The target is an AlpA family transcriptional regulator from Actinomycetes: MSEFGEFVGGAEIGRLFGISRQRVYQLTSRADFPEPVAQLAMGNVWRTEDVRGWARNHGRAMPGDDPV

The starting antibody Fv, with heavy (H:) and light (L:) chains each numbered sequentially, is: VH: QVHLVQSGAEVKEPGSSVTVSCKASGGSISDYRYSWVRQAPGQGLEWMGGIVLDYDNETSAQRFQGRVTFTADESTTTVYMDLSSLRSDDTAVYYCARELEVSEEDPDSLSLQGLGSWGQGTLVTVSS VL: EIVMTQSPATLSLSSGERATLSCRASRSIDGDLAWYQQKPGQAPRLLIYDASTRATGFSARFAGSGSGTEFTLTISSLQSEDSAIYYCQQDFSFRYVTFGQGTKVEIK

The predicted pose of the binder on its target:
């Protein structure tokens, strides 16, 4: 939470999840991934808590989450 | 297809540090996640951590936090692992590995952290 | 941390037999599992990803299956060159990777 603001783009998702750019593209293209809140010329924008919520709902540990 | 070539074997004293290099030939390193995995003699594989250069994103396994650092140099297409405060149970073969390339994947499959290319390994021996 | 547990520790079979290797995750990892083959003195090679997708360069004799917490690697007709240690790896956690302890496959 403290490392990211209210919104994230692809680069921020990569840093949040510790994955490469090619994997961010694959992940964010999944049908069950949250809808972006904006689509800019620079790329899609997501609400940080939607992305974190998606990860938790799929049982994935992230930085800042309690150990499972 | 990338080829990963690692630096040569090292013999180290306890308490010292080691740097293992891993040169990637055949492409840029900035878009890929590189991982380091070690294997003590007769033991299994142990993931140590990794780096994504573009995001300056470094992750280390908890047991190595404070002792290991991963860096990369895009100009020489080389990734590095630095391990400090060496002890005898750090004796192992250290591998670098890169994630599987999307172009090499089955289009209907997904791999987030599959390690598609591996270096030849670097033996680090820490004297007792 | 997701713990990966492999069984058996060693599988000794005759050439041509069917080998079945098991990998269990301590929690559901959906289909996010990889298998690696490591021959003596060599680096591991990626064998299976996404639970069942075979990497380039491996025979159709190798097949992966499973989802959730239970996964299987099958070698349908064991060849002498298949003698190796096989590791599973969860591909589910962001940032963190865990390997199983390995299953050694030997030819009698």
């Amino acid at each position: 939470m403290s490392e990211f603001g209210e919104f994230v783009g692809g680069a921020e998702i990569g840093r949040l999840f510790g994955i490469s750019r090619q994997r961010v593209y694959q992940l964010t293209s999944r049908a069950d991934f949250p809808e972006p809140v904006a689509q800019l010329a620079m790329g899609n924008v997501w609400r940080t808590e939607d992305v974190r919520g998606w990860a938790r709902n799929h049982g994935r540990a992230m930085p800042g989450d309690d150990p499972v | 297809q990338v080829h990963l070539v690692q630096s040569g074997a090292e013999v180290k004293e306890p308490g010292s540090s080691v740097t293992v290099s891993c040169k990637a030939s055949g492409g840029s390193i900035s878009d890929y996640r590189y991982s380091w995995v070690r294997q003590a003699p007769g033991q299994g594989l142990e993931w140590m951590g990794g780096i994504v250069l573009d995001y300056d994103n470094e992750t280390s396994a908890q047991r190595f936090q404070g002792r290991v650092t991963f860096t990369a140099d895009e100009s020489t297409t080389t990734v590095y692992m630095d391990l400090s405060s060496l002890r005898s149970d750090d004796t192992a073969v250290y591998y670098c590995a890169r994630e599987l390339e999307v172009s090499e994947e089955d289009p209907d499959s997904l791999s987030l952290q599959g390690l598609g290319s591996w270096g030849q390994g670097t033996l680090v021996t820490v004297s007792s | 941390e997701i713990v990966m547990t492999q069984s058996p520790a060693t599988l000794s079979l005759s050439s041509g037999e069917r080998a079945t290797l098991s990998c269990r995750a301590s929690r559901s990892i959906d289909g996010d599992l990889a298998w690696y083959q490591q021959k003596p003195g060599q680096a591991p090679r990626l064998l299976i990803y996404d639970a069942s997708t075979r990497a380039t360069g491996f025979s159709a004799r190798f097949a992966g299956s499973g989802s959730g917490t239970e996964f299987t690697l099958t070698i349908s007709s064991l060849q002498s060159e298949d003698s190796a240690i096989y590791y599973c790896q969860q591909d589910f956690s962001f940032r963190y990777v865990t390997f199983g302890q390995g299953t050694k496959v030997e030819i009698k």

Every structure and binding outcome here is computed, not measured.

## Trial 1: H:N57D and L:R27K

We begin with H:Asn57 in CDR-H2, which grazes Gly14, Arg15 and Gly18 (residues without a prefix are the target's). L:Arg27, in CDR-L1, hydrogen-bonds to the Gly59 backbone.

Following H:N57D and L:R27K, predicted binding is essentially unaltered. The aspartate makes no salt bridge with Arg15, and the lysine only brushes Gly59, so the lost hydrogen bond seems dispensable. We keep the starting design as our parent.

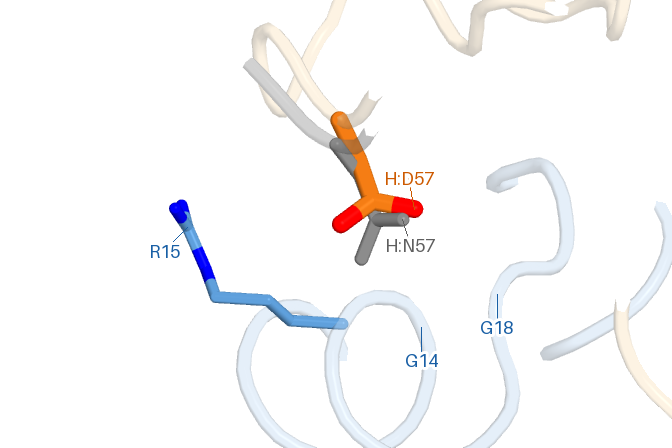
H:N57D beside Gly14, Arg15 and Gly18, with the old side chain gray, the new one orange and the target's residues blue. Only one of the repeated predictions is pictured each time, with dashes for its possible hydrogen bonds; a bond that most other predictions lack is treated as absent in the text.

## Trial 2: H:N57W and H:V102S

Now the lightly engaged H:Asn57 becomes tryptophan. H:Val102 in CDR-H3, which packs against Gln22 and bonds to it through the backbone, becomes serine.

Seemingly, this variant's predicted affinity is about the same as the parent's. The tryptophan rests on Gly18 and the serine adds a hydrogen bond to Gln22, but H:Glu105 loses its salt bridge with Arg23. These changes may cancel, and the parent stays.

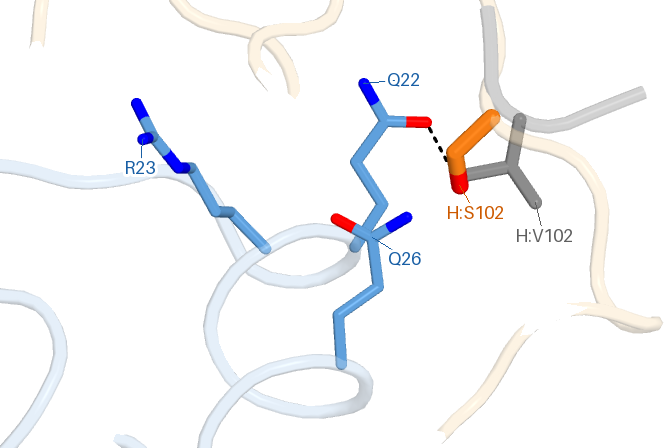
H:V102S with Gln22, Arg23 and Gln26.

## Trial 3: L:F92S and L:F94I

Over in CDR-L3, L:Phe92 lies against Gly59 and Arg60, with a backbone hydrogen bond to the latter. L:Phe94 contacts Phe17, Leu27 and Arg60.

Upon L:F92S and L:F94I, the complex is predicted to form about as readily. The serine hydrogen-bonds to the Gly59 backbone, the isoleucine covers Phe17 and Arg60 through Pro63, and both make backbone bonds with Ala61. This new arrangement probably makes up for the missing rings. Neither mutation is kept.

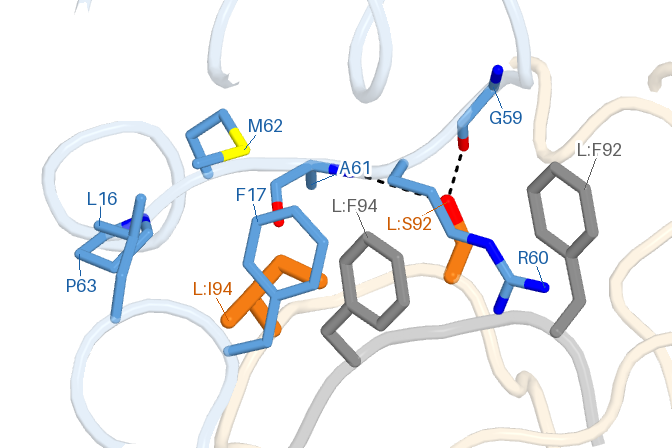
L:F92S and L:F94I with Phe17 and the stretch from Gly59 to Pro63.

## Trial 4: H:E99Q, H:S111N and L:R27E

In CDR-H3, H:Glu99 hydrogen-bonds to Ser20 and Gln22 and pairs with Arg23, which the H:Ser111 backbone also binds. L:Arg27 holds the Gly59 backbone.

This triple variant is predicted to be a far worse binder than the parent, and we drop it. It has no reliable modelled pose, so we cannot inspect its contacts. Neutralizing H:Glu99 beside Arg23 is a plausible cause, but the three mutations cannot be separated.

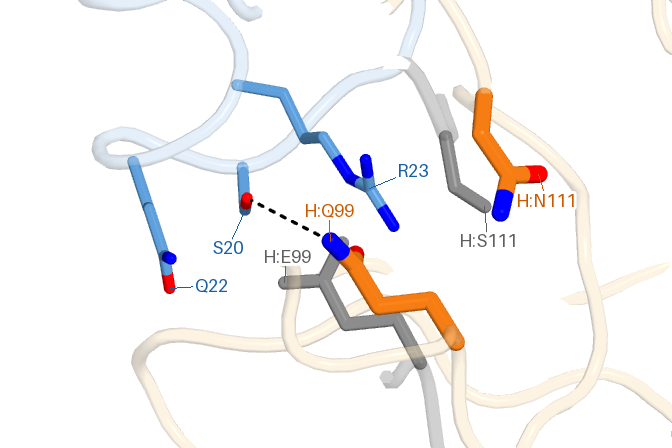
H:E99Q and H:S111N with Ser20, Gln22 and Arg23.

## Trial 5: H:D31E and H:L100S

H:Asp31, in CDR-H1, forms a salt bridge with Arg21. H:Leu100, in CDR-H3, uses its backbone to bind Gln22 and Arg23.

Following H:D31E and H:L100S, computed binding is little changed. The longer acid keeps its bridge, and the serine keeps the Gln22 bond. The pose shifts: H:Ser100, H:Glu105 and H:Ser111 lose their bonds to Arg23, and H:Ser111 turns to Gln26. Apparently this loop has more than one workable fit. The parent stands.

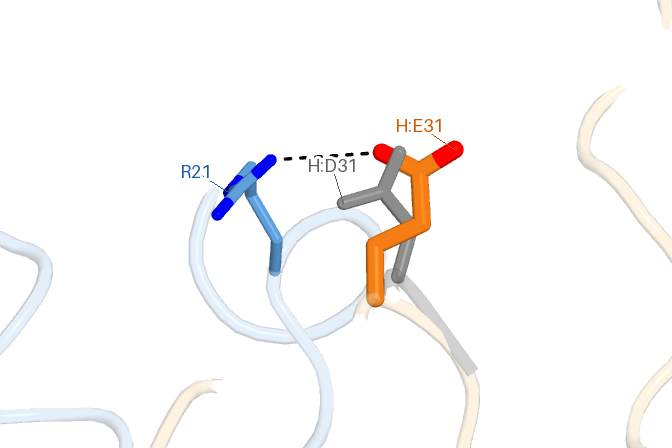
H:D31E next to Arg21.

## Trial 6: H:N57T, H:V102L and L:D32E

We return to H:Asn57, at the edge of the interface, and H:Val102, against Gln22. The third site is L:Asp32 in CDR-L1, paired with Arg60.

This variant's predicted affinity is higher, and it becomes the parent. The threonine packs against Arg15 and Gly18, and the leucine extends to Gln26. L:Glu32, one methylene longer than before, now bridges Arg23, Arg30 and Arg60. That reach into an arginine cluster is an attractive explanation, though no mutation is isolated. The gain comes even as H:Glu99 loses its Gln22 hydrogen bond and H:Glu105 its Arg23 bridge.

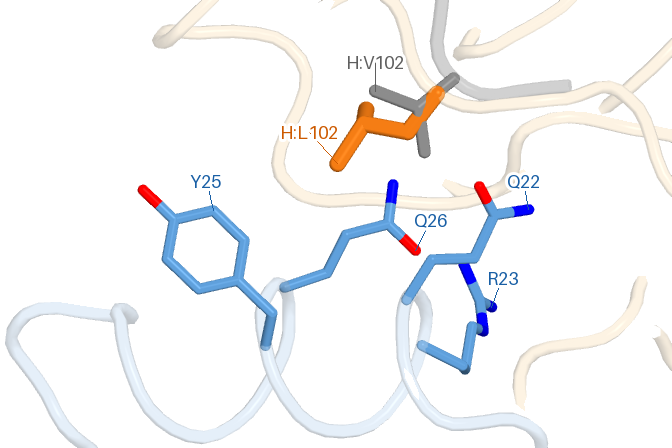
H:V102L with Gln22, Arg23, Tyr25 and Gln26.

## Trial 7: H:D31A, H:T57S and L:F92D

In this parent, H:Asp31 pairs with Arg21, H:Thr57 sits against Arg15 and Gly18, and L:Phe92 covers His58, Gly59 and Arg60.

Upon these three mutations, the complex is predicted to form less readily, so none is kept. The alanine and serine only skim the target. L:Asp92 gains a salt bridge with Arg60 but gives up the ring's packing and the backbone bond. One new charge pair probably cannot repay losses at three sites.

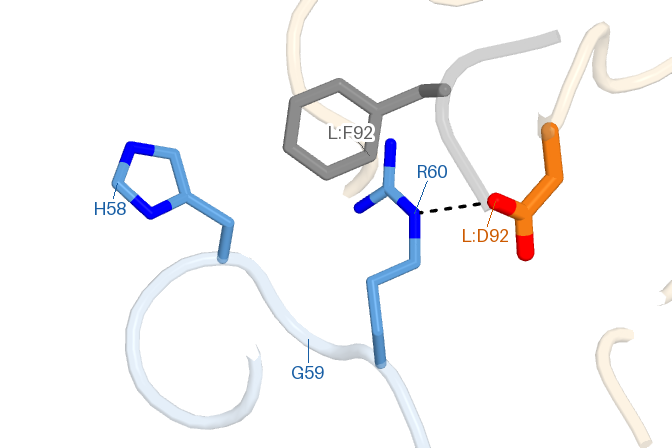
L:F92D with His58, Gly59 and Arg60.

## Trial 8: H:Y32F and H:L102V

H:Tyr32, in CDR-H1, now only brushes Ser20. H:Leu102, against Gln22 and Gln26, goes back to valine.

The variant is predicted to be about as good a binder as the parent, which we retain. The phenylalanine remains peripheral. The valine holds Gln22 but loses Gln26, while CDR-L3 picks up contacts with Ala61 and Met62. This suggests that the leucine contributes little to the gain in trial 6.

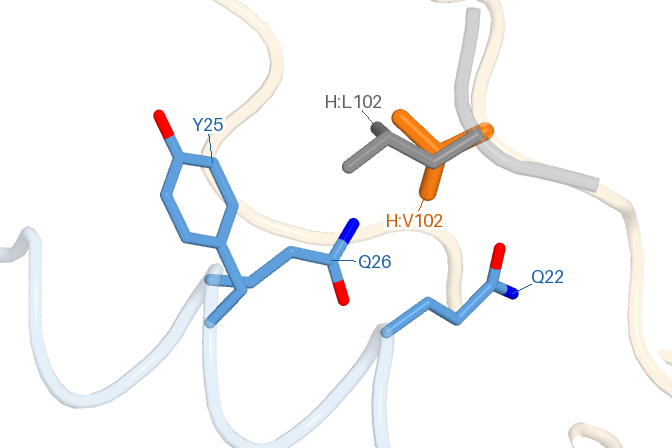
H:L102V with Gln22, Tyr25 and Gln26.

## Trial 9: H:Y55K and L:F92H

H:Tyr55, in CDR-H2, spreads over Ala11, Gly14, Arg15, Ile19, Ser20 and Arg21. L:Phe92 covers His58 through Arg60.

Following H:Y55K and L:F92H, predicted binding is reduced. The lysine retains only Ala11, Gly14 and Arg15, and H:Thr57 slips off Arg15. The histidine bonds to the His58 backbone but packs only against Arg60. Both sites lose coverage, which likely explains the decline. We discard the pair.

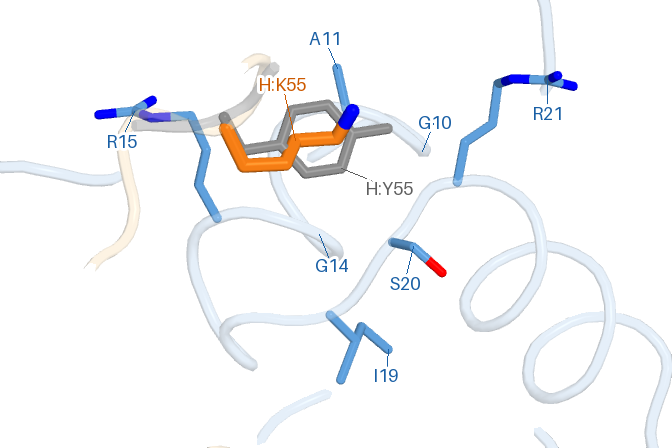
H:Y55K with Ala11, Gly14, Arg15 and Ile19 through Arg21.

## Trial 10: H:Y55R and H:S111Y

Next, the broadly packed H:Tyr55 becomes arginine. H:Ser111, whose backbone binds Arg23 and Gln26, becomes tyrosine.

This variant's affinity appears lower in the model, and the parent stays. H:Arg55 touches Gly14, Arg15 and Arg21, bringing its positive charge close to that of Arg21. H:Tyr111 loses both backbone bonds and makes only glancing contact. Reduced packing, repulsion and the missing bonds could all contribute.

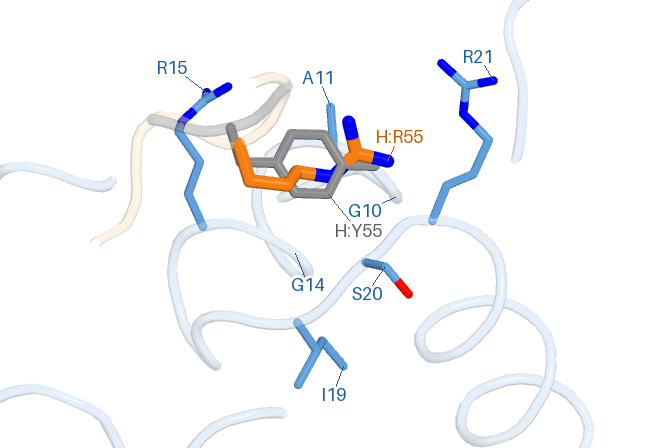
H:Y55R with Gly14, Arg15, Arg21 and their neighbors.

## Trial 11: H:Y55L, L:S93D and L:F94L

Here H:Tyr55 gives way to leucine. In CDR-L3, L:Ser93 grazes Arg60 and Ala61, while L:Phe94 nestles against Phe17, Ile19, Leu27 and Arg60.

Upon these mutations, the modelled complex forms less readily, and we set them aside. H:Leu55 reaches only Gly14 and Arg15, and L:Asp93 finds no charged partner. L:Leu94 gains a backbone bond with Ala61 but loses Ile19 and Leu27. All three replacements of H:Tyr55 shrink its footprint, suggesting that a flat ring suits the surface around Gly14, although each comes with other mutations.

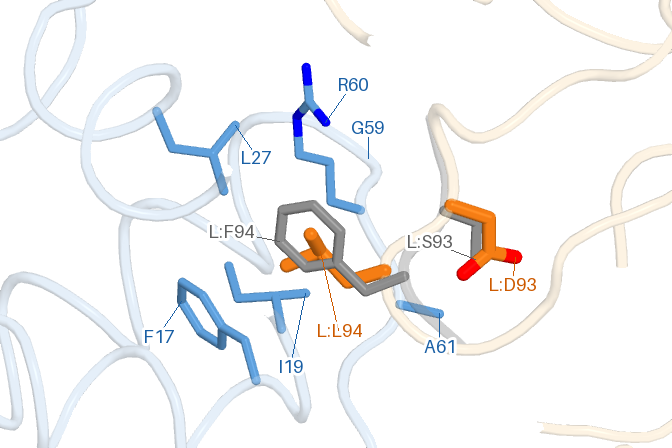
L:S93D and L:F94L with Phe17, Ile19, Leu27, Arg60 and Ala61.

## Trial 12: H:D31I and L:D30E

H:Asp31 still pairs with Arg21. L:Asp30, in CDR-L1, makes only slight contact with Arg30.

The double variant is predicted to be a better binder, and it is our new parent. L:Glu30 bridges both Arg30 and Arg60, and H:Glu99 regains its hydrogen bond to Gln22. The isoleucine gives up the Arg21 bridge and hardly touches the target, so the longer acid is the likelier source of the gain. That lost bridge is apparently expendable, which makes it a doubtful culprit in trial 7.

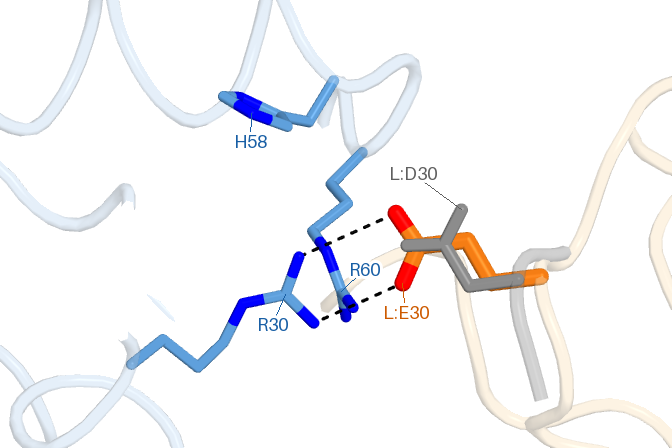
L:D30E with Arg30, His58 and Arg60.

## Trial 13: H:D54E and L:R95P

H:Asp54, in CDR-H2, just brushes Arg21. L:Arg95, in CDR-L3, lies loosely by Leu16, Phe17 and Met62.

Following H:D54E and L:R95P, predicted binding is enhanced, and we carry both forward. The glutamate gives Arg21 a salt-bridge partner again, while the proline packs against Gly18 and Pro63. Proline may also stiffen the loop, and it removes a positive charge facing an arginine-rich target. Either mutation, or both, could be responsible.

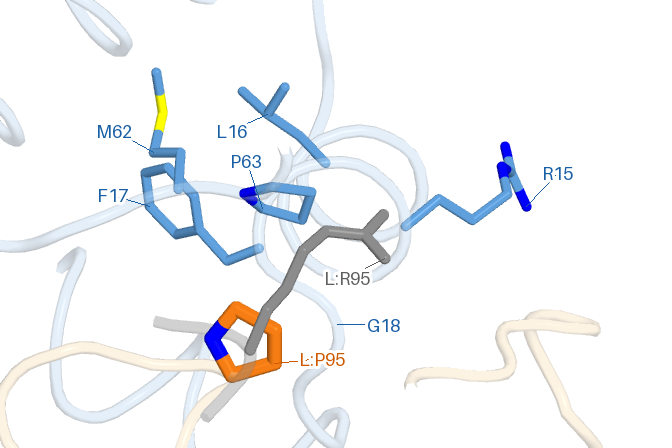
L:R95P with Arg15 through Gly18, Met62 and Pro63.

## Trial 14: H:L110V and H:L112S

Back in CDR-H3, H:Leu110 grazes Gln26, and H:Leu112 now has no consistent contact.

Seemingly, the predicted affinity is about the same as the parent's. The valine skims Arg30 and the serine skims Arg23. Little is made or broken, so these side chains probably matter little here. Neither mutation is kept.

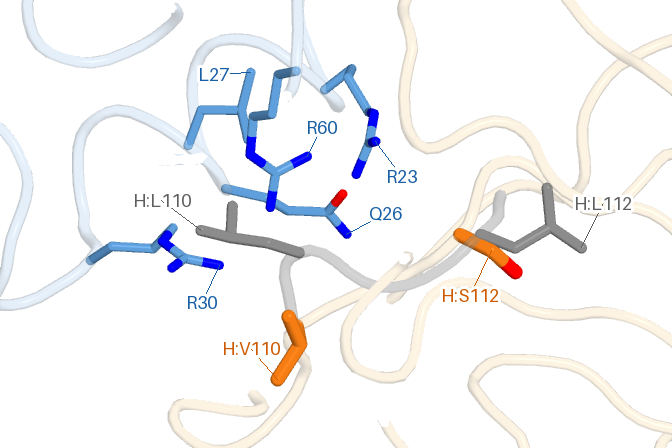
H:L110V and H:L112S with Arg23, Gln26, Leu27, Arg30 and Arg60.

## Trial 15: H:P107W and H:D108P

H:Pro107 and H:Asp108, also in CDR-H3, make no lasting contact with the target.

Upon H:P107W and H:D108P, the complex is expected to form about as readily. Both new residues pack against Tyr25, and the tryptophan also contacts and hydrogen-bonds to Gln22. But H:Glu99 lets go of Gln22, so this looks like an exchange of partners. The parent stays.

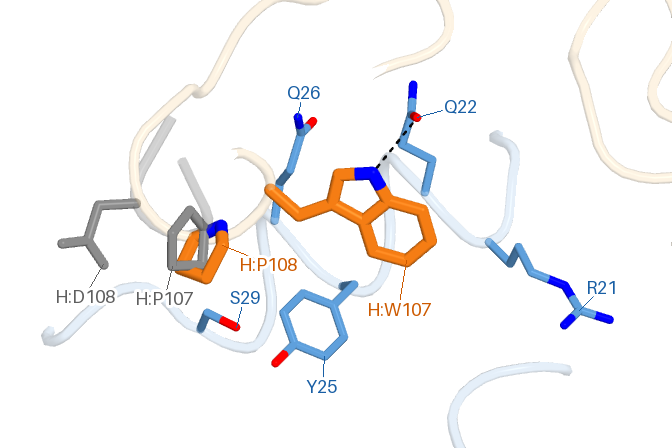
H:P107W and H:D108P with Arg21, Gln22, Tyr25, Gln26 and Ser29.

## What the target wants

The best design comes from trial 13 and carries H:D31I, H:D54E, H:N57T, H:V102L, L:D30E, L:D32E and L:R95P. It has a confidently modelled interface and is predicted to bind far better than the start: VH: QVHLVQSGAEVKEPGSSVTVSCKASGGSISIYRYSWVRQAPGQGLEWMGGIVLEYDTETSAQRFQGRVTFTADESTTTVYMDLSSLRSDDTAVYYCARELELSEEDPDSLSLQGLGSWGQGTLVTVSS VL: EIVMTQSPATLSLSSGERATLSCRASRSIEGELAWYQQKPGQAPRLLIYDASTRATGFSARFAGSGSGTEFTLTISSLQSEDSAIYYCQQDFSFPYVTFGQGTKVEIK

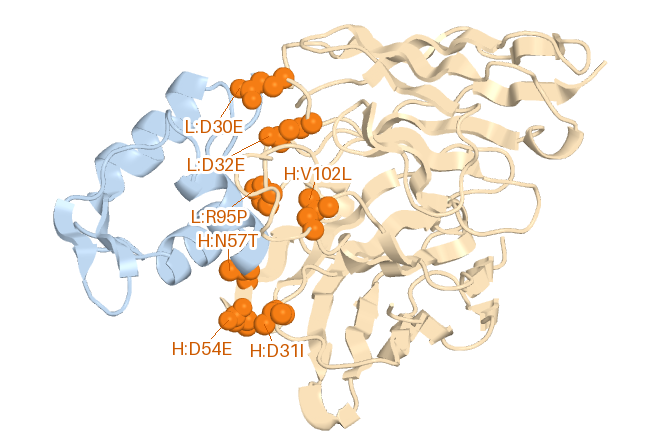
The final complex, with the target pale blue, the binder pale orange and side chains that differ from the start as orange spheres.

The predictions favor, above all, acids long enough to reach the target's arginines. Each improvement includes an aspartate becoming glutamate. In the final design, L:Glu32 meets Arg23 and Arg60, L:Glu30 meets Arg30 and Arg60, and H:Glu54 meets Arg21. Lengthening seems useful where it creates new bridges, and shows no benefit at H:31, where the aspartate already reaches.

They also favor broad packing: H:Tyr55 around Gly14, L:Phe92 along His58 through Arg60, and L:Phe94 against Phe17, Ile19 and Leu27, although the serine and isoleucine pair at L:92 and L:94 is tolerated. Compact H:Thr57 and L:Pro95 fit against Arg15 and against Gly18 and Pro63, respectively. H:Glu99, hydrogen-bonded to Ser20 and Gln22, seems worth preserving.

Because the mutations come in groups, the cautions are inferences too. The predictions argue against replacing H:Tyr55, putting a positive charge beside Arg21, or trading the L:Phe92 ring for a single salt bridge. Extra contacts from the middle of CDR-H3 bring no clear predicted gain.